A threonine in a loop of queuine tRNA-ribosyltransferase, flanked in sequence by two cysteines, marked the centre of the site addressed by this nanobody. Every structure and every verdict on binding here came from prediction, and none was measured.

Target sequence: MPQLPVEKPNHLLGIGDLPSIEQAVVLGIDTFDSSHPTRCARHGLLFSNSGNVKILQTSYKNAFEPIDAECTCIVCTKYTKAYIHHLFKAHEITGLTLATIHNLHFMVQLMNNYRQRILNGEI

Starting nanobody, numbered sequentially rather than by an antibody scheme: EVQLVESGGGLVQAGGSLGLSCSASGLTEDTIMMGWYRQAPGKQREFVARIISEDNIAYADTVKGRFTISRDNAKNTVYLQMNSLKPEDTAVYYCSSKDYDDNSYWGQGTLVTVSS

Folding the sequences together gives this model.
Amino acid sequence: MPQLPVEKPNHLLGIGDLPSIEQAVVLGIDTFDSSHPTRCARHGLLFSNSGNVKILQTSYKNAFEPIDAECTCIVCTKYTKAYIHHLFKAHEITGLTLATIHNLHFMVQLMNNYRQRILNGEI
Amino acid sequence: EVQLVESGGGLVQAGGSLGLSCSASGLTEDTIMMGWYRQAPGKQREFVARIISEDNIAYADTVKGRFTISRDNAKNTVYLQMNSLKPEDTAVYYCSSKDYDDNSYWGQGTLVTVSS
């Protein structure tokens, strides 16, 4: 039997439906995390709760605000969009590193939020 | 245990000003930012402003230039000065804090009503 415990609602606990849904979400997030966020970061696409940021756009040249105001990663707590924009325009490798740190942190927190909501029965 | 208590809400005419304060207790060295969110009737809670330090503040676009967040670390109190208020600013305003692990803590909220 299972390897998958199923029954109670299976059940509830553990139970086939709930664990299967959790596992599917985690697997999807892992797949997403393994390559997509770092590739996006290297091309200047940064994830944000208020909409993704194409950091090379000229409108960010003087955008003295973080990539995402609600994000707690070291990039969002210390640097602005304007600074990252400058690093990308100057072809500074540091820009790629900071963008990658942010995108990975963002995806990990997104995955953690989904996991907690599933565990709490909210989704 | 983190506890956040908002005060200062009330009724104000459009174009007016109102100051909110948030008294915090139980904050730890893991606390990275404090801020304000708001929720209008029938809408989702939305970000308003947050402060990490005097030199590290961020605002939502809808309030830039009208709202000012500040912090008194000695009193563990965060303030939101709201100027040029609009009816669209009517909402329950929540104080928040967030730590390095992205755990968020919330107050009970204070109602701000802006009449036209």
């Amino acid at each position: 039997m299972p390897q998958l415990p199923v029954e109670k609602p299976n059940h509830l606990l553990g139970i086939g439906d709930l664990p299967s849904i959790e596992q599917a979400v985690v697997l999807g997030i892992d797949t997403f995390d393994s390559s997509h966020p770092t590739r996006c970061a290297r091309h200047g696409l940064l994830f944000s709760n208020s909409g993704n940021v194409k950091i090379l756009q000229t409108s960010y040249k003087n955008a003295f605000e973080p990539i995402d105001a609600e994000c707690t990663c070291i990039v969002c707590t210390k640097y602005t969009k304007a600074y990252i924009h400058h690093l990308f325009k100057a072809h500074e490798i540091t820009g790629l590193t900071l963008a990658t740190i942010h995108n990975l942190h963002f995806m990990v927190q997104l995955m953690n939020n989904y996991r907690q909501r599933i565990l709490n029965g909210e989704i | 245990e983190v506890q956040l208590v908002e005060s200062g809400g009330g009724l104000v005419q459009a174009g007016g000003s109102l100051g909110l304060s948030c008294s915090a207790s139980g904050l730890t060295e893991d606390t990275i930012m404090m801020g304000w969110y708001r929720q209008a009737p029938g809408k989702q809670r939305e970000f308003v402003a947050r402060i990490i330090s005097e030199d590290n503040i961020a605002y939502a676009d809808t309030v830039k230039g009208r709202f000012t967040i500040s912090r008194d670390n000695a009193k563990n109190t965060v303030y939101l000065q709201m100027n040029s208020l609009k009816p669209e600013d009517t909402a329950v305003y929540y104080c928040s804090s967030k730590d390095y692990d992205d755990n968020s803590y919330w107050g009970q909220g204070t109602l701000v009503t802006v009449s036209s």

At the start, binder I32, M33, K98 and D102 surrounded that threonine, target T72. Binder Y37 and F47 lay against target E70, while binder R50, N56 and K98 hydrogen-bonded to the target's backbone. Each variant was built on the best design so far, called the parent sequence, and compared with it.

The variant N56D with D101T ranked far lower. Binder N56 had hydrogen-bonded to the backbone of target T77, while binder D101 only grazed target Q109. No reliable complex was predicted. Aspartate cannot donate a hydrogen bond as asparagine can, which may have mattered, but the two mutations could not be separated.

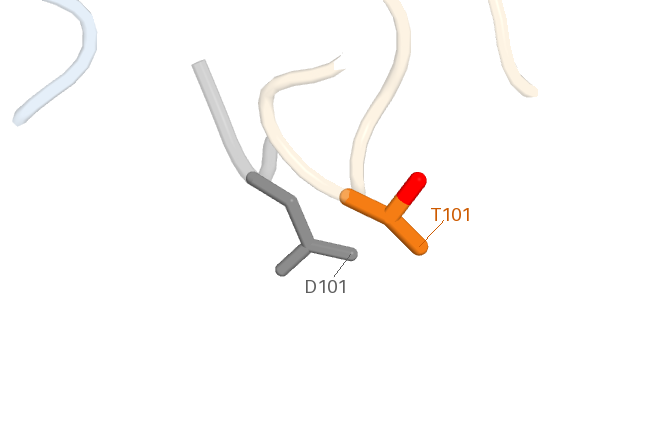
D101T laid onto the parent pose, with the old side chain gray and the new orange; target residues, blue in close-ups, are too distant to appear here. In every panel, a dashed line is a polar contact in that particular model; the text counts only contacts that most of the models share.

With I52Y, D101N and D102T, predicted affinity was far lower, and the pose became uncertain. Binder I52 had rested on target T77, and binder D102 had hydrogen-bonded to target T72 and H105. A bulky tyrosine might have crowded the first contact, or threonine might have failed to reproduce the aspartate's bonds.

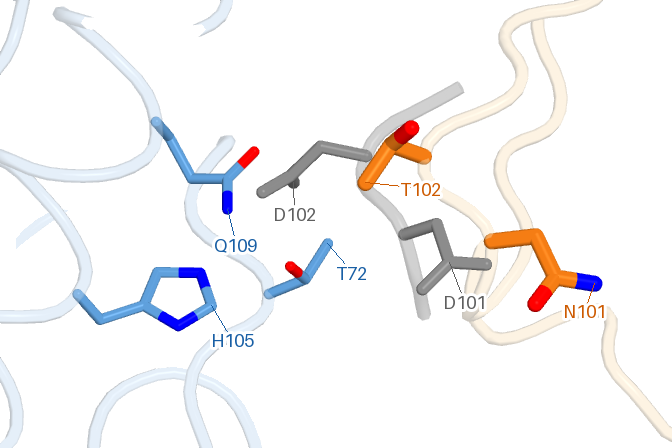
D102T and D101N laid onto the parent pose, with target T72, H105 and Q109.

N56Y with D101E also ranked far lower and yielded no dependable structure. Glutamate kept the charge at a position that hardly met the target. Suspicion therefore fell more on the tyrosine, which replaced a compact amide bonded to the backbone of target T77.

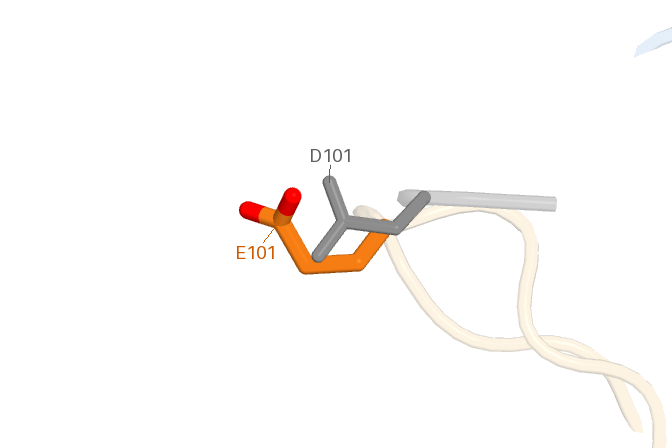
D101E laid onto the parent pose, with no target residue near enough to draw.

D99T with S104A ranked higher and became the parent sequence. Binder position 99 only brushed target T72 before and after, position 104 had no lasting contact either way, and binder I32 lost its packing against target T77. The contacts did not explain the gain.

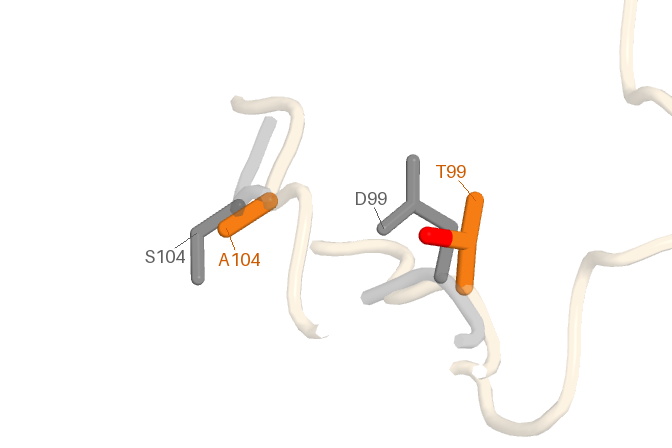
D99T and S104A, with no target residue near enough to draw.

Y100F, D102G and N103Y together gave higher predicted affinity and were carried forward. Binder Y100 had merely skimmed target T72 and H105, but F100 hydrogen-bonded to both through its backbone and packed against H105. Binder G102 gave up the aspartate's bond to target T72 and most of its packing on T72 and Q109. Where binder N103 had no steady partner, Y103 lay against target N112 and Q116 and hydrogen-bonded to R115.

The backbones of binder D101 and A104 also gained bonds to target N112 and Q116, respectively, while binder R50 lost its bond to target C76 and binder A58 left target P66. Glycine's flexibility plausibly let CDR3 settle along the target helix, although no single mutation could be credited.

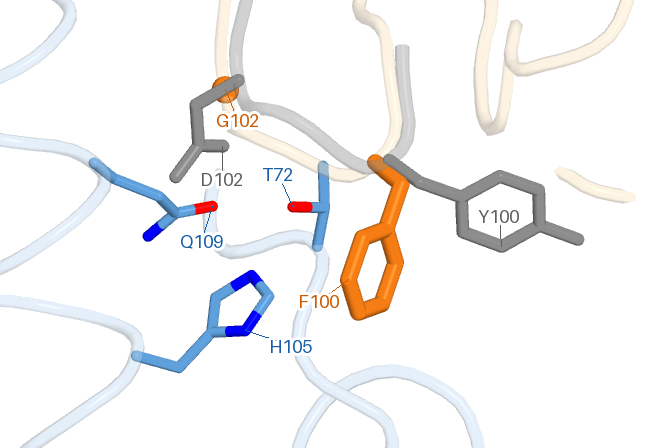
Y100F and D102G, with the old binder laid onto the new pose beside target T72, H105 and Q109.

I32V with F100Y left the ranking essentially unchanged, and the parent sequence was kept. Binder Y100 made the same backbone bonds and packing on target H105 as phenylalanine, suggesting that removing the hydroxyl had not driven the previous gain. The shorter binder V32 only grazed target T72 and T77, and binder Y103 lost its packing on target N112.

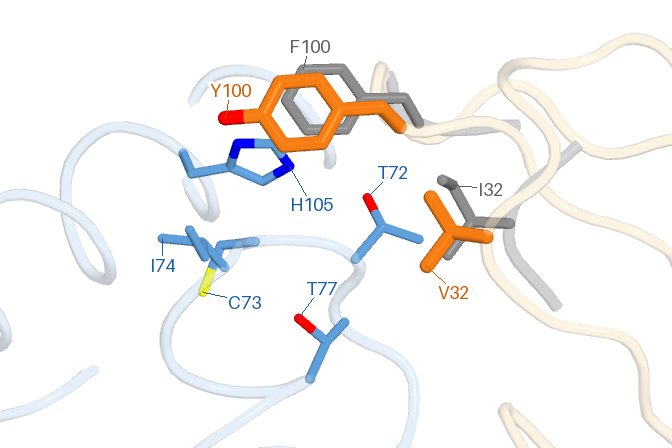
F100Y and I32V, with target T72, C73, I74, T77 and H105.

Predicted affinity was far lower for M33F, R50L and D101W, with no credible pose. Binder M33 had packed against target T72, binder R50 had bonded to the backbone of target A69, and binder D101's backbone had bonded to target N112. Leucine could not supply arginine's hydrogen bond, and either new ring might have been too large.

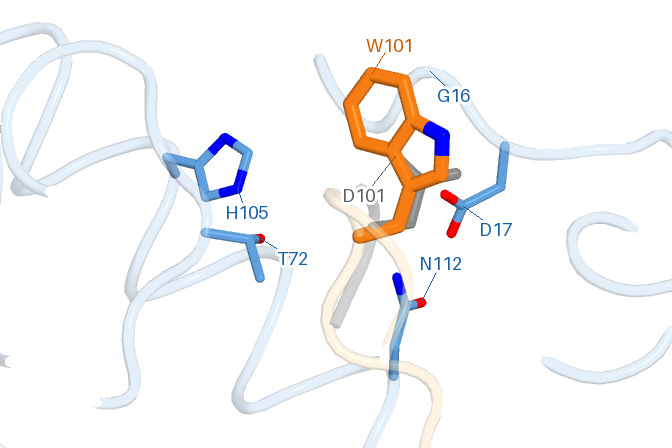
D101W laid onto the parent pose, with target G16, D17, T72, H105 and N112.

The combination I32K, D101G and Y103Q ranked lower. Binder K32 still packed against target T72 and added T77, while binder G101 kept the backbone bond to target N112. Binder Q103, however, retained only target Q116, losing N112 and R115, and binder A104 lost its backbone bond. Removal of the tyrosine ring seemed the likeliest cause.

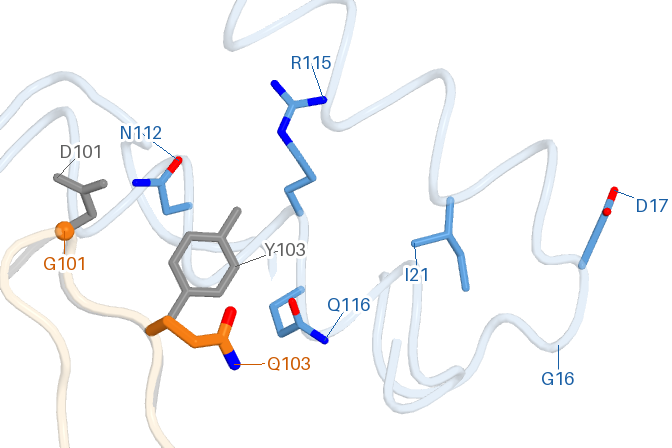
D101G and Y103Q, with target G16, D17, I21, N112, R115 and Q116.

R50P, F100L and D101S ranked far lower, and the binder could not be placed with confidence. Proline removed the donor to the backbone of target A69 and may have distorted the binder's strand. Leucine also replaced the ring that had leaned on target H105.

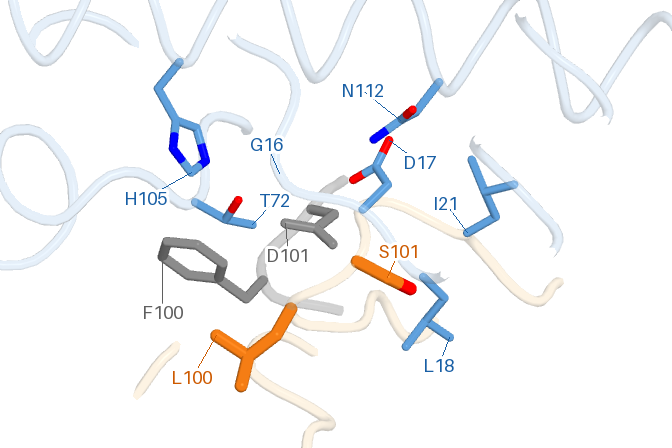
F100L and D101S laid onto the parent pose, with target residues including D17, T72, H105 and N112.

For N56L with Y103H, predicted affinity was far lower and the modelled complex was unreliable. Leucine had no polar group for the backbone of target T77, and histidine was probably too short to reach target R115 as tyrosine had. Either loss could have contributed.

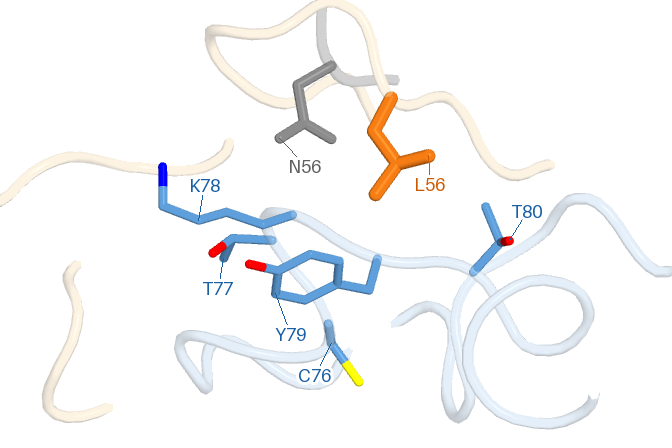
N56L, with target C76, T77, K78, Y79 and T80.

Pairing I32S with R50N produced a far lower ranking and no settled pose. Serine offered less nonpolar surface to target T72. Asparagine could still donate a hydrogen bond, but probably lacked arginine's reach to the backbone of target A69.

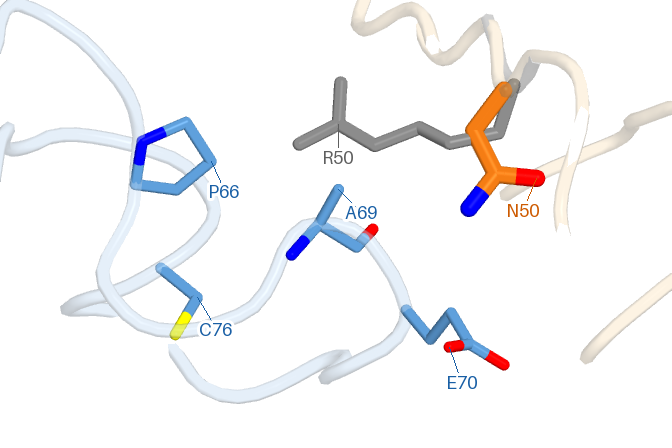
R50N laid onto the parent pose, with target P66, A69, E70 and C76.

The variant K98Y, T99L and G102S ranked far lower, without a trustworthy complex. Binder K98 had bonded to the backbone of target E70 while lying against T72, a double role that a rigid tyrosine might not fill. The other two positions had hardly touched the target, though serine could have restricted a turn that glycine allowed.

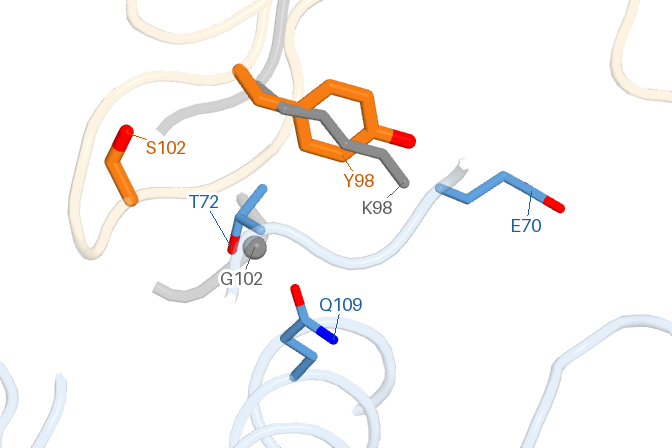
K98Y and G102S laid onto the parent pose, with target E70, T72 and Q109.

R50I with Y103D had far lower predicted affinity and left the binding mode unresolved. Isoleucine's side chain could not bond to target A69, and a short, charged aspartate was presumably a poor substitute for the ring spanning target N112 and Q116.

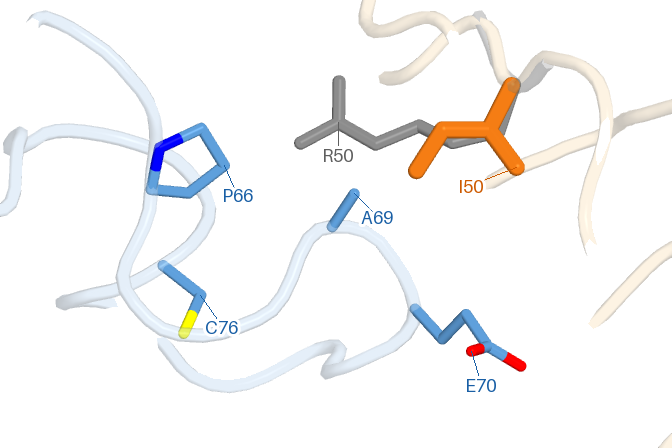
R50I laid onto the parent pose, with target P66, A69, E70 and C76.

Combining I32T, R50E and Y103G sent the ranking far lower, with no convincing pose. Glutamate would have put a negative charge near target E70 and offered no donor to A69. Glycine removed the side chain that met target N112, R115 and Q116, and threonine trimmed the one against target T72.

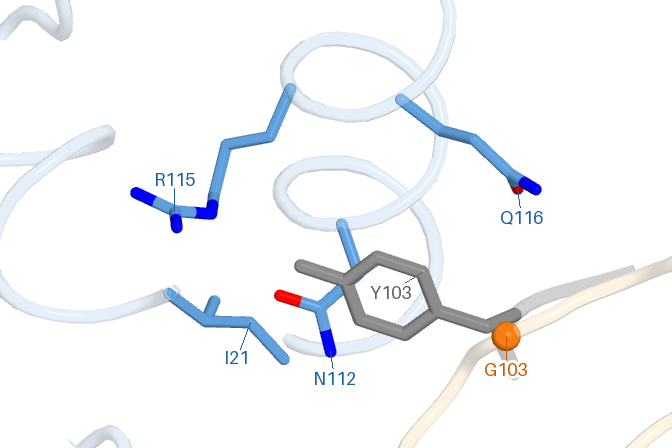
Y103G laid onto the parent pose, with target I21, N112, R115 and Q116.

With I52S, Y103L and A104D, predicted affinity was lower. Binder S52 stayed against target T77 and gained a bond to its backbone, while binder N56 lost its own. Binder R50 regained target C76 and binder E54 met target T77 and K78, but binder F47 slipped off target E70. Neither L103 nor D104 of the binder held a steady contact, so the additions apparently did not make up for releasing the helix around target Q116.

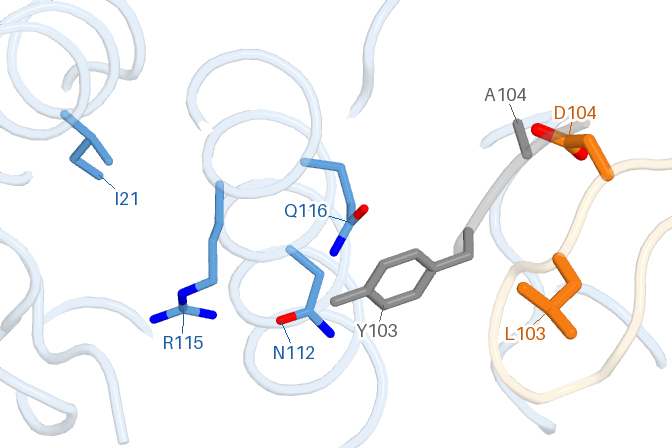
Y103L and A104D, with target I21, N112, R115 and Q116.

R50S, N56D and Y103S ranked far lower and gave no reliable structure. These mutations replaced the side chains that had hydrogen-bonded to target A69, T77 and R115, respectively, so the damage could have come from several parts of the interface.

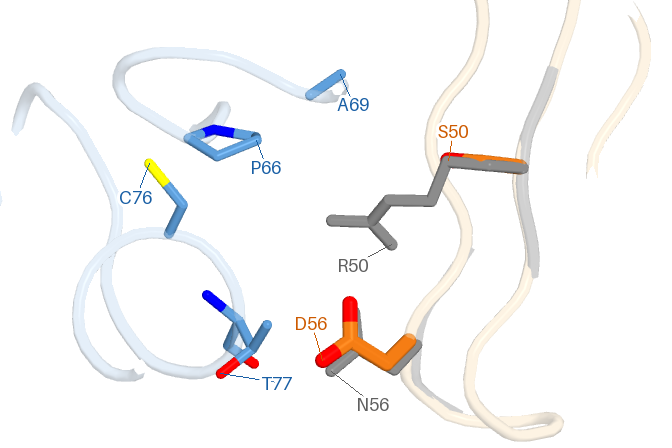
N56D and R50S laid onto the parent pose, with target P66, A69, C76 and T77.

M34L with D101G ranked higher and became the parent sequence. Binder position 34 had no steady target contact as either residue. Binder G101 preserved the backbone bond to target N112, and binder Y103 gained a hydrogen bond to that same asparagine. Glycine may have eased the loop's fit, or leucine may have improved the nanobody's core, but neither was tested alone.

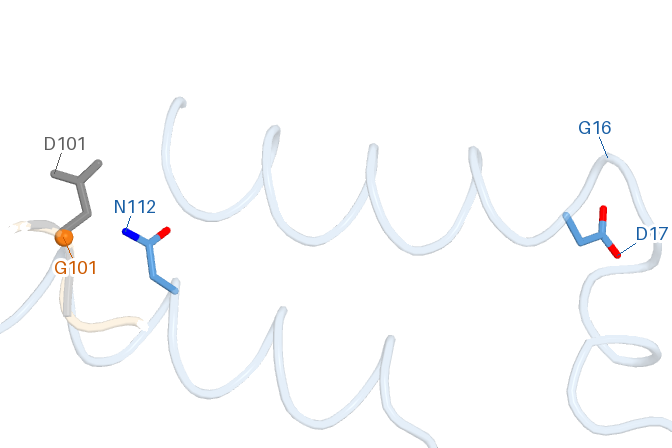
D101G, with target G16, D17 and N112.

That variant was the best overall. It carried M34L, D99T, Y100F, D101G, D102G, N103Y and S104A, ranked far higher than the starting design, and had a confidently predicted interface.

Final sequence: EVQLVESGGGLVQAGGSLGLSCSASGLTEDTIMLGWYRQAPGKQREFVARIISEDNIAYADTVKGRFTISRDNAKNTVYLQMNSLKPEDTAVYYCSSKTFGGYAYWGQGTLVTVSS

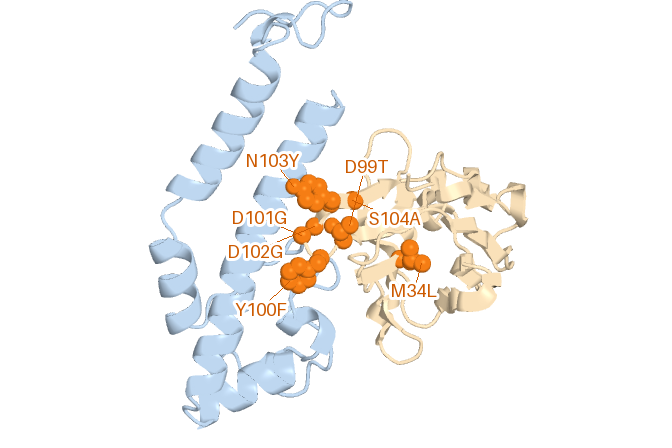
The whole final complex, with the target pale blue, the binder pale orange and side chains that differ from the start as orange spheres.

The predictions favored a binder that held both the target segment from A69 to T77 and the target helix from H105 to Q116. On the first, they favored hydrogen-bond donors of suitable reach: binder R50, K98 and N56 for the backbones of target A69, E70 and T77. Around these sat binder aromatics Y37 and F47 on target E70, and nonpolar binder I32, M33 and I52 on target T72 or T77. Binder K64 formed a salt bridge with target E65.

Along the helix, they favored phenylalanine or tyrosine at binder position 100, glycines at 101 and 102, tyrosine at 103 and alanine at 104, with the CDR3 backbone doing much of the hydrogen bonding. The changes to avoid were replacements of binder R50, N56, K98 or Y103. Every variant containing one ranked lower, although each carried other mutations too and K98 was changed only once.